Q: The target is glycine cleavage system protein H from Lactobacillaceae, and the residue that stands out is a lysine on an exposed strand, with glutamates on either side along the chain. In this protein family, a lysine carries the lipoyl group. The binder is a 63-residue minibinder. How does it sit there?
Target: MNENEDLWVEKTDNGFLVGLKEDNQDTLGEVKYVDLPSVGQKLQKGDTAVEVEAQKAVIELESPVDGEVIRINEALADEPQVVVNKDSSWMYEVRI
Starting binder: SNYGRRIFLIDEGRRVRLPLADPEVRRLFEEYRRAFRDPGVSEAEVERARERVIRAALRAAAQ

Predicted starting complex, target first:
């Protein structure tokens, strides 16, 4: 498995934005919980950064990038199911 | 470089880890994903594909 099966990465002015790819979103069923890294957390490639717990599956996702977390998608704490919507599937942003 | 993931399927409230290094488990998991995405495949057939993945994962874990 490689980083392109589960996560998308987008270059930003501050670093990289990381989100859940659409094709993984279909097989999870109802998403119940998204465990995100903390703002200020330093990540290395390969660290387990996100856990998505859903009705049918749990996926532990390794960060595809190095960096310090500067932003997280706060909506996922209250409405975790929005992670499956392509307009709101971003999860965290890191700076290098 | 390749970044891994750990996938568990929920079977009656329990997490069943999918050992994707096992070729049979990997093949069946990909069949399940394809079935799920195909609008021509019934819910019953999707569920049977899912059950095959779970059984293969349990066999691969052995005892």
């Amino acid at each position: 498995m490689n980083e392109n099966e589960d996560l998308w990465v987008e270059k930003t002015d501050n670093g990289f934005l990381v989100g859940l790819k659409e094709d993984n979103q279909d097989t999870l069923g109802e998403v119940k919980y998204v465990d995100l890294p903390s703002v200020g957390q330093k990540l290395q490639k390969g660290d387990t950064a996100v856990e998505v717990e859903a009705q049918k599956a749990v996926i532990e996702l390794e960060s595809p990038v190095d960096g310090e977390v500067i932003r997280i998608n706060e909506a996922l704490a209250d409405e975790p199911q929005v992670v499956v919507n392509k307009d709101s599937s971003w999860m965290y942003e890191v700076r290098i | 470089s390749n970044y891994g993931r750990r996938i568990f399927l929920i079977d009656e409230g329990r997490r069943v880890r999918l050992p994707l290094a096992d070729p049979e488990v990997r093949r069946l998991f990909e069949e399940y994903r394809r079935a799920f995405r195909d609008p021509g495949v019934s819910e019953a057939e999707v569920e049977r594909a899912r059950e095959r993945v779970i059984r293969a994962a349990l066999r691969a874990a052995a005892q």

A: That lysine is the target's Lys56. The binder's first strand is modelled alongside the target strand that runs from Lys56 to Glu62, with backbone hydrogen bonds from Arg6 to Glu60, Phe8 to Val58 and Ile10 to Lys56. The binder's Arg15 reaches Glu51 and Glu53, and its first helix lies near the target's Asp23 to Thr27. Every structure and every outcome here is inferred by computation; nothing has been measured.

Q: Quick q: do I10V and R15I together make the binder bind the target better?

A: No, it is predicted to bind worse, so the template stays as it is. Ile10, on strand 1, packs against Lys56 and Ala57. Arg15, on strand 2, forms salt bridges with Glu51 and Glu53 and rests on Val58. The new design has no reliably predicted placement, so its contacts can't be read. One likely factor is that isoleucine at 15 has no charge to offer the two glutamates, but the edits aren't separated.

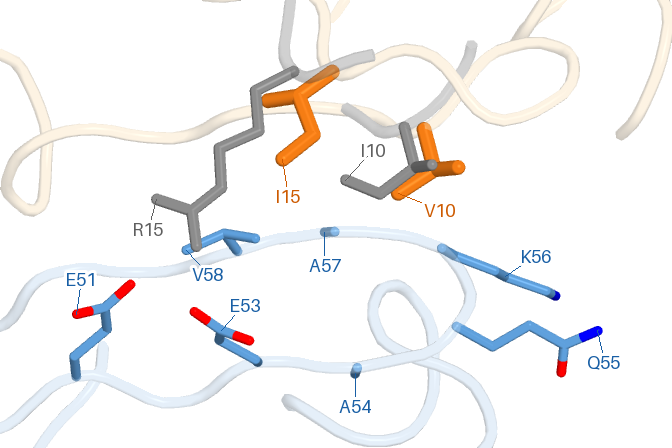
I10V and R15I in the binder, with the old side chains in gray, the new ones in orange and target residues including Glu51, Glu53, Lys56 and Val58 in blue. The close-ups each come from a single predicted structure, whose polar contacts are dashed; the description keeps to bonds found in a majority of the models.

Q: I'm planning to introduce F8Y, in the middle of strand 1. What happens to binding?

A: Binding is expected to stay put, and the template is unchanged. Phe8 pairs with Val58 through the backbone and packs on Val58 and Glu60; Tyr8 does the same. Nearby, the binder's Arg6 picks up a hydrogen bond to Thr48 and a salt bridge with Glu62. Tyrosine keeps the aromatic ring, which probably explains why so little changes.

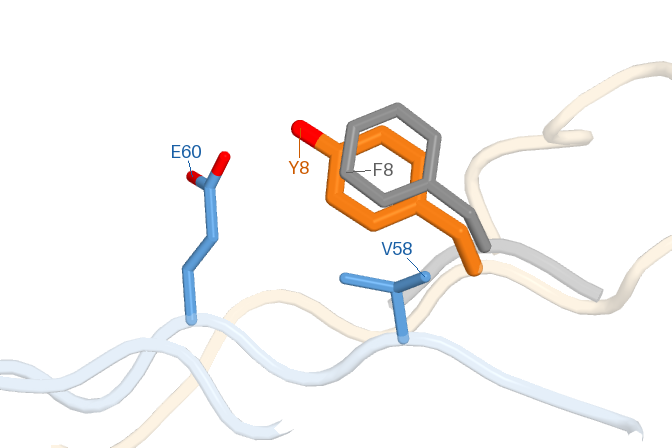
F8Y in the binder, beside the target's Val58 and Glu60.

Q: For binding to the target, is the S1E, F36M variant an upgrade or a downgrade?

A: Neither; it's predicted to be a sideways move, and the template stays. Position 1, in the N-terminal loop, has no steady target contact with either residue. On helix 1, Met36 packs on Asp26 and Thr27 just as Phe36 does, plausibly because both side chains are large and nonpolar. Elsewhere, the binder's Arg5 trades its salt bridge with Glu5 for packing on Leu61, and Phe29 gains contact with Thr27.

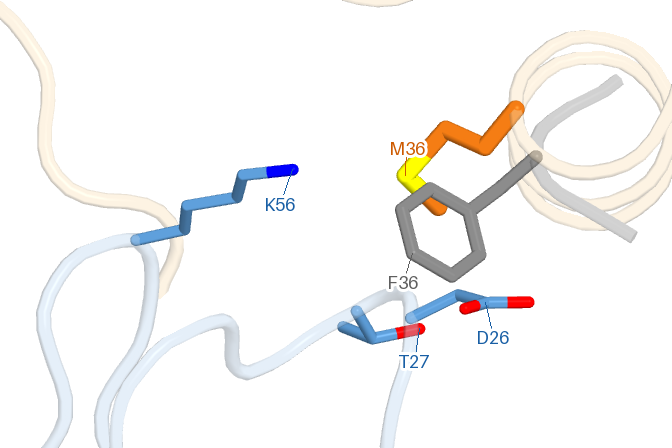
F36M in the binder, with the target's Asp26, Thr27 and Lys56.

Q: Quick q: does G4E, in the loop just before strand 1, make the binder bind better?

A: No, binding is predicted to stay about the same, and the template doesn't change. Gly4 only grazes the target's Glu62, and so does Glu4. Putting one negative charge near another would normally be unhelpful, but the contact is probably too slight for that to matter much.

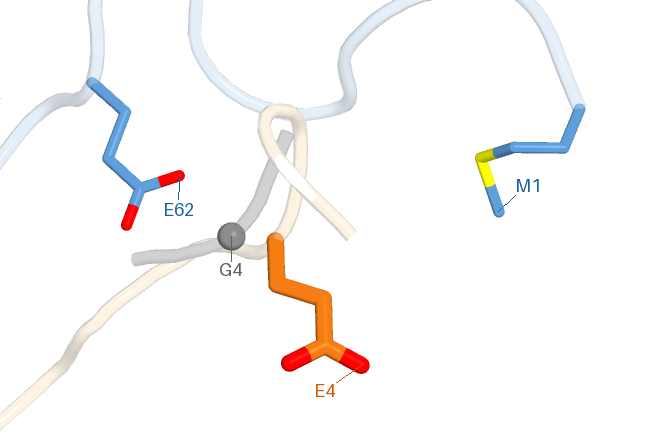
G4E in the binder, near the target's Met1 and Glu62.

Q: I'm planning to introduce Y3W in the N-terminal loop and R37K on helix 1. What happens to binding?

A: Binding is predicted to hold steady, so the template remains. Tyr3 packs on Lys45 and Pro64, whereas Trp3 merely brushes Glu62. Lys37 keeps Arg37's hydrogen bond to the backbone of Asp23, and adds packing and a salt bridge with that same residue. The positive charge kept at 37 may offset what is lost at 3, though the pair can't be split.

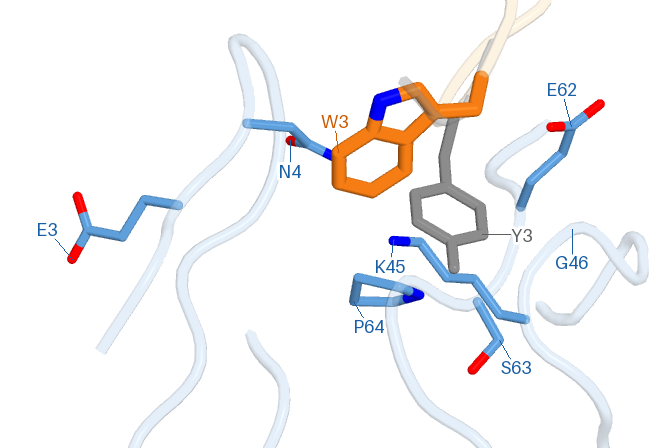
Y3W in the binder, with target residues including Lys45, Glu62 and Pro64.

Q: For binding to the target, is the R5A variant an upgrade or a downgrade? Position 5 opens strand 1.

A: An upgrade, and a large one by prediction; R5A is carried into the template. Arg5 forms salt bridges with Glu5 and Asp6 and packs on Asp6 and Ile59. Ala5 keeps only the packing on Asp6, while the binder's Arg6 gains a salt bridge with Glu62. The contact list doesn't explain so large a gain, since more is lost at position 5 than is won.

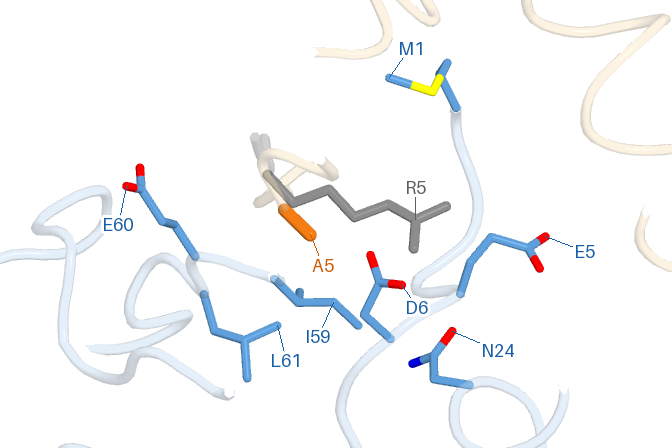
R5A in the binder, with target residues including Glu5, Asp6, Ile59 and Glu60.

Q: Quick q: starting from the Ala5 template, do R6K and F8M make the binder bind better?

A: No, it is predicted to bind worse, and neither edit is kept. Arg6 has salt bridges with Glu60 and Glu62, and Lys6 keeps only the one with Glu62. Met8 holds Phe8's backbone pairing with Val58 and its packing on Val58 and Glu60. The lost salt bridge and the lost aromatic ring are both possible causes, and this design can't tell them apart.

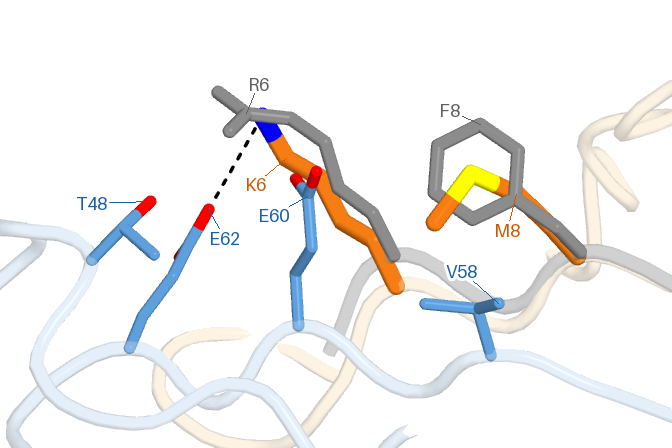
R6K and F8M in the binder, with the target's Thr48, Val58, Glu60 and Glu62.

Q: I'm planning to introduce Y3F together with A5R, which puts the arginine back. What happens to binding?

A: Binding is predicted to decrease, so the template keeps Tyr3 and Ala5. Tyr3 packs on the target's Leu7 and Pro64, but Phe3 just skims Asp6 and Glu62. Arg5 regains a salt bridge with Asp6, and the binder's Ile7 now packs on Ile59. The restored charge pair evidently doesn't make up the difference in the model, though either edit could be behind the drop.

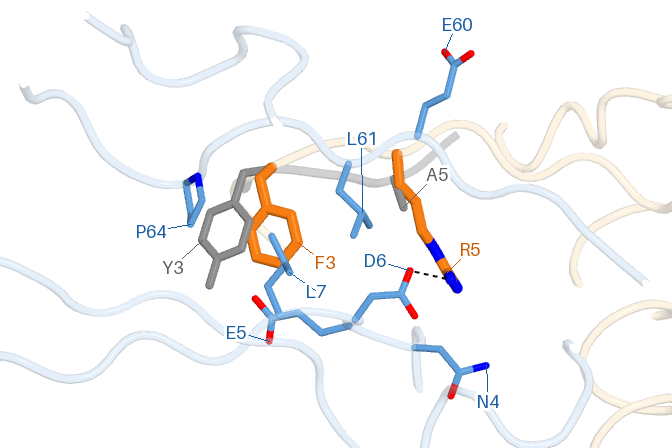
Y3F and A5R in the binder, with target residues including Asp6, Leu7 and Pro64.

Q: For binding to the target, is the I7L, F8I variant an upgrade or a downgrade?

A: A downgrade, and a large one by prediction; the template stays. Ile7 lightly touches Asp6 and Val58, and Leu7 lightly touches Ala57, Val58 and Ile59. Ile8 retains the backbone pairing with Val58 and the packing on Val58 and Glu60. The listed contacts barely change, so they don't account for the fall. Losing the aromatic ring at 8 is one possible reason.

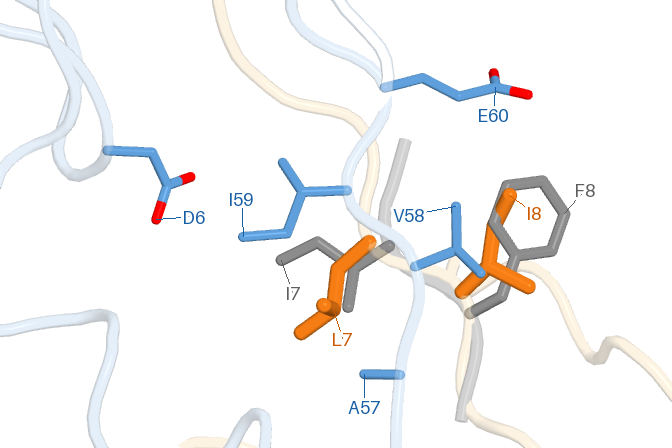
I7L and F8I in the binder, with target residues including Ala57, Val58, Ile59 and Glu60.

Q: Quick q: do two tyrosines, R6Y and I7Y, make the binder bind better?

A: No, binding is predicted to stay about the same, and the template is unchanged. Tyr6 gives up Arg6's salt bridges with Glu60 and Glu62 but keeps the backbone pairing with Glu60, packs on both glutamates and hydrogen-bonds to Glu62. Tyr7 forms hydrogen bonds to Asp6 and Asn24 and packs on Asp6 and Ile59. These new polar contacts may compensate for the missing charge.

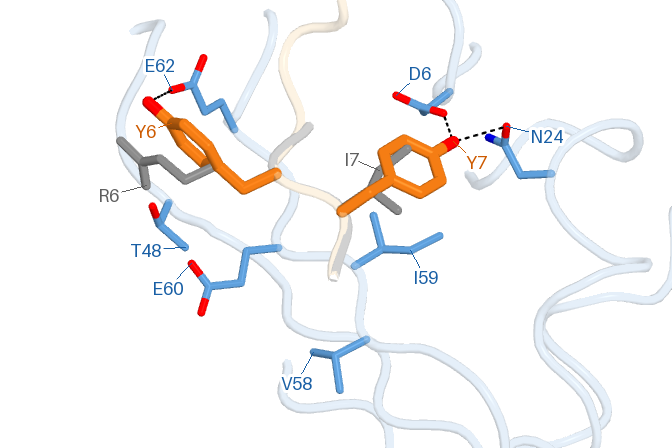
R6Y and I7Y in the binder, with target residues including Asp6, Asn24, Glu60 and Glu62.

Q: I'm planning to introduce R6M on strand 1 and R50K on helix 2. What happens to binding?

A: Binding is expected to stay where it is, and so does the template. Met6 loses both salt bridges and keeps only the backbone pairing with Glu60. Lys50 loses Arg50's hydrogen bond to the backbone of Lys56. The helix 1 contacts shift too: Phe29 and Tyr32 pack on the target's Leu28, while Arg37 drops its bond to the backbone of Asp23. Perhaps the surviving strand pairing limits the damage.

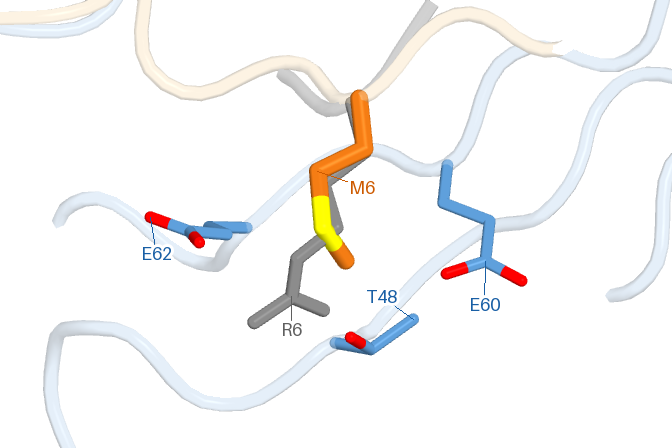
R6M in the binder, with the target's Thr48, Glu60 and Glu62.

Q: For binding to the target, is Y3F on its own an upgrade or a downgrade?

A: Neither; the prediction is a sideways move, and the template keeps Tyr3. Tyr3 packs on Leu7 and Pro64; with Phe3 that packing gives way to a hydrogen bond from the binder's backbone to Asn4. The tyrosine's hydroxyl therefore seems dispensable here. This design also sheds light on the Y3F, A5R pair: since Y3F alone costs little, most of that drop probably comes with Arg5.

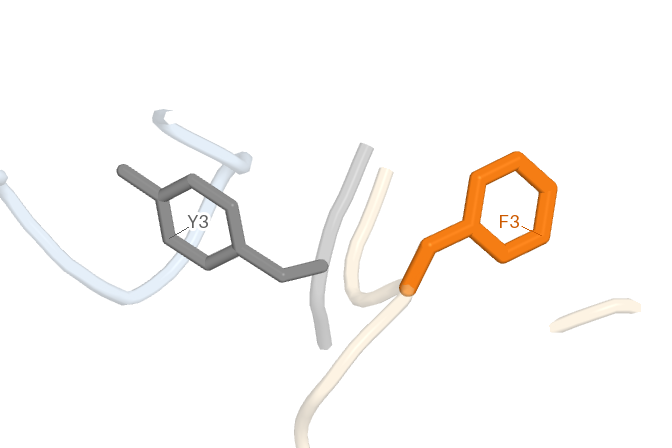
Y3F, with the old binder laid onto the new pose and no target residue close enough to be drawn.

Q: Quick q: does L9M, on strand 1, make the binder bind better?

A: No, it is predicted to bind worse, and Leu9 stays in the template. Leu9 itself does little, grazing Lys56 and Ala57, and Met9 grazes only Lys56. The larger changes are elsewhere: Arg15 loses its salt bridge with Glu53, Tyr32 its packing on Thr27, and Arg50 its bond to the backbone of Lys56. Some new packing appears on Ile59 and Thr27. Methionine is more flexible than leucine, which might loosen the strand.

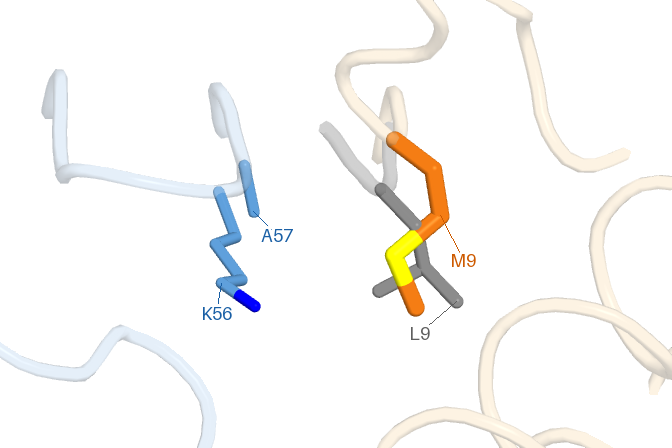
L9M in the binder, with the target's Lys56 and Ala57.

Q: I'm planning to introduce I7L with Y32A, the second on helix 1. What happens to binding?

A: Binding is predicted to decrease, and the template is kept. Leu7 now packs on Ile59, a small gain. Tyr32 packs on Thr27, while Ala32 reaches nothing, and Arg37 loses its hydrogen bond to the backbone of Asp23. Alanine is probably too small to fill tyrosine's place, although Leu7 may contribute as well.

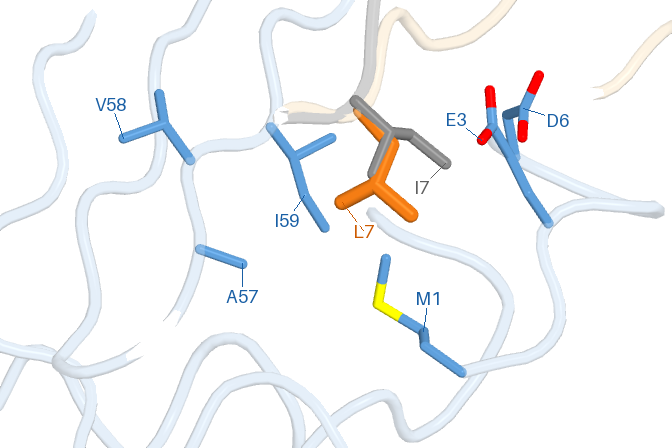
I7L in the binder, with target residues including Asp6, Val58 and Ile59.

Q: For binding to the target, is the F8Y, G40R variant an upgrade or a downgrade? Position 40 is in the loop after helix 1.

A: An upgrade by prediction, and both edits join the template. Tyr8 keeps all of Phe8's contacts and adds a hydrogen bond to Glu60, which suits a side chain with a hydroxyl. Neither Gly40 nor Arg40 has a steady target contact, and Tyr3 loses its packing on Pro64. F8Y alone made little difference in the starting binder, so the gain can't simply be credited to it, and the contacts show no role for Arg40.

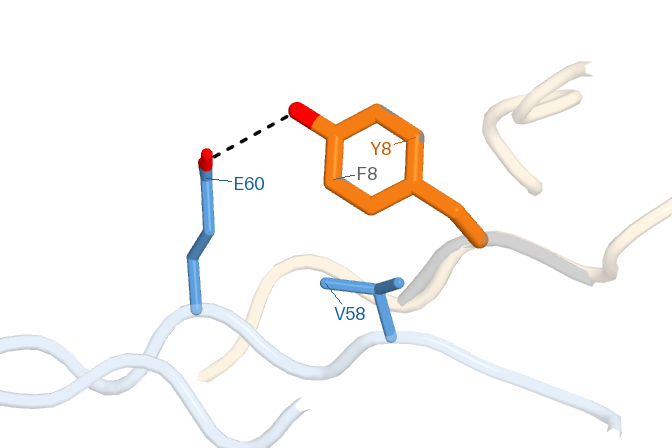
F8Y in the binder, beside the target's Val58 and Glu60.

Q: Quick q: does R37T make the binder bind better?

A: No, it is predicted to bind worse, so Arg37 stays. In the template, Arg37 hydrogen-bonds to the backbone of Asp23 and both packs on and forms a salt bridge with Asp26. Thr37 has no steady contact, and Tyr32 and Phe36 lose their packing on Thr27. Threonine is short and uncharged, which probably explains the loss at an acidic patch.

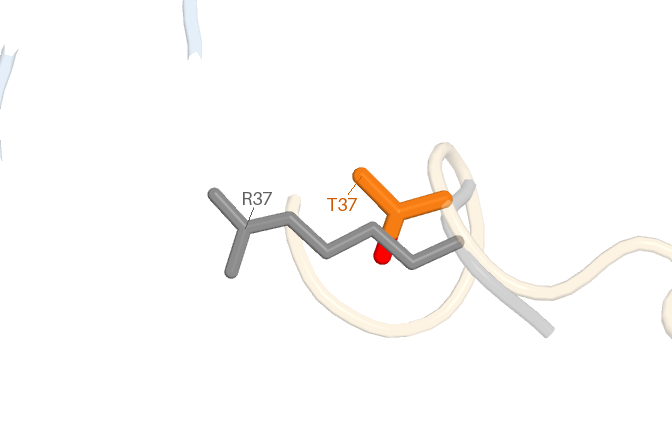
R37T, with the old binder laid onto the new pose and no target residue close enough to be drawn.

Q: I'm planning to introduce R6H and L9W, both on strand 1. What happens to binding?

A: Binding is predicted to fall sharply, and the template is unchanged. His6 keeps the backbone pairing with Glu60 but swaps Arg6's salt bridge with Glu62 for a hydrogen bond, and the bond to Thr48 goes. Trp9 skims Lys56 and Ala57 much as Leu9 does. Histidine is less dependably charged than arginine, but that alone seems too little to explain the size of the drop, and bulky Trp9 may share the blame.

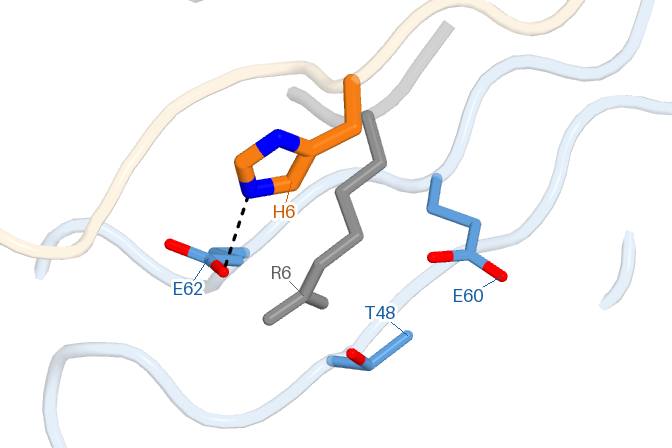
R6H in the binder, with the target's Thr48, Glu60 and Glu62.

Q: For binding to the target, is the Y3F, F36P variant an upgrade or a downgrade?

A: An upgrade by prediction, and both edits enter the template. Phe3 keeps the backbone hydrogen bond to Asn4 and now packs on Glu3, Asn4, Lys45 and Pro64. Pro36 packs on Asp26 but gives up Thr27. The binder's Gly4 gains a backbone hydrogen bond to Glu62, and Arg33 a salt bridge with Asp6. The wider contact around Phe3 is a plausible source of the gain, but Pro36's share is unknown.

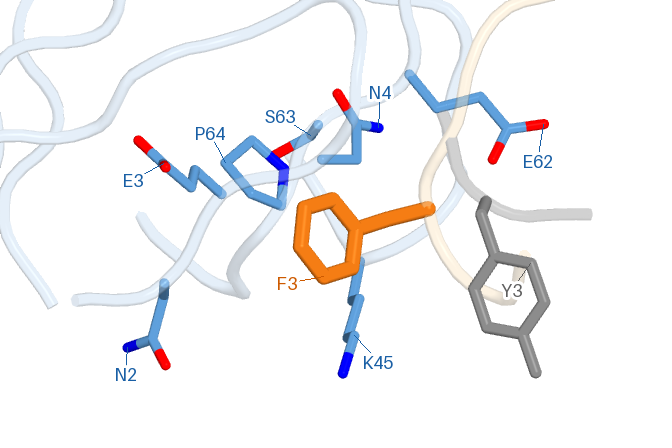
Y3F in the binder, with target residues including Glu3, Asn4, Lys45 and Pro64.

Q: Quick q: do G4T and R33Y make the binder bind better?

A: No, it is predicted to bind worse, and neither is carried forward. Thr4 keeps the backbone pairing with Glu62 and packs on it. Tyr33 packs on Met1 and Thr27 but loses Arg33's salt bridge with Asp6, as an uncharged side chain must. Phe3 also lets go of Asn4. The lost charge pair is a reasonable suspect, though Thr4 isn't ruled out.

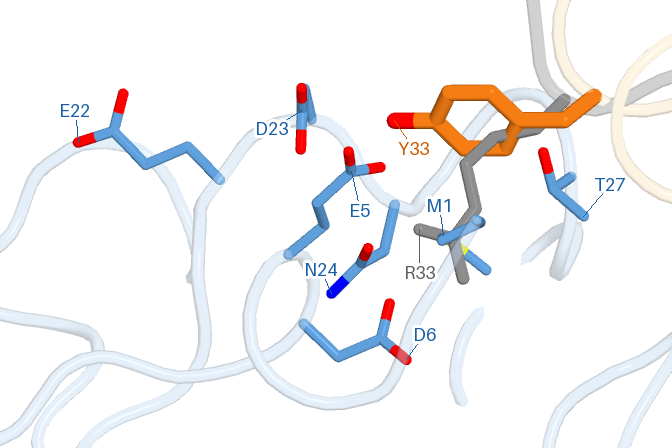
R33Y in the binder, with target residues including Met1, Asp6, Asp23 and Thr27.

Q: So which design ends up best?

A: The template with Y3F, R5A, F8Y, F36P and G40R, predicted to bind far better than the starting binder.
Final binder: SNFGARIYLIDEGRRVRLPLADPEVRRLFEEYRRAPRDPRVSEAEVERARERVIRAALRAAAQ

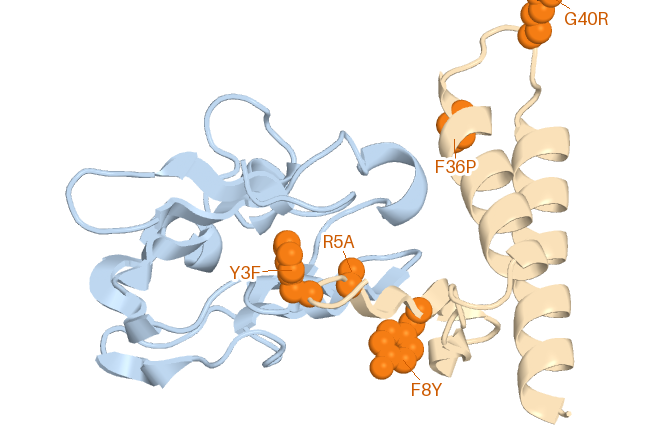
The whole final complex, with the target in pale blue, the binder in pale orange and the side chains that differ from the start as orange spheres.

Q: What does this target want from a binder?

A: The predictions favor a strand laid along Lys56 to Glu62, with backbone pairing at binder positions 6, 8 and 10. That pairing isn't enough by itself, since several weaker designs keep it. Position 8 does best with an aromatic residue: Phe and Tyr both serve, while the designs with Met or Ile fall, each alongside a second edit. Position 5 favors small Ala over Arg, even though acidic residues lie close by.

Positive charge helps at particular places. Arg37 shouldn't become Thr, though Lys appears tolerable. Arg15, facing Glu51 and Glu53, and Arg33, facing Asp6, look worth keeping, but each was replaced only as part of a pair. Position 6 is more forgiving: Tyr and Met hold level in their pairs, while the pairs with Lys and His do worse.

Leu9 is best left alone, because even Met costs binding. Tyr32 is probably worth keeping for its packing on Thr27. Position 3 accepts Tyr, Trp or Phe, with Phe making the broadest contact in the final design. Pro36 and Arg40 belong to the best design, but what each adds remains open. The main things to avoid are Arg at 5, a short uncharged residue at 37 and, less certainly, a non-aromatic residue at 8.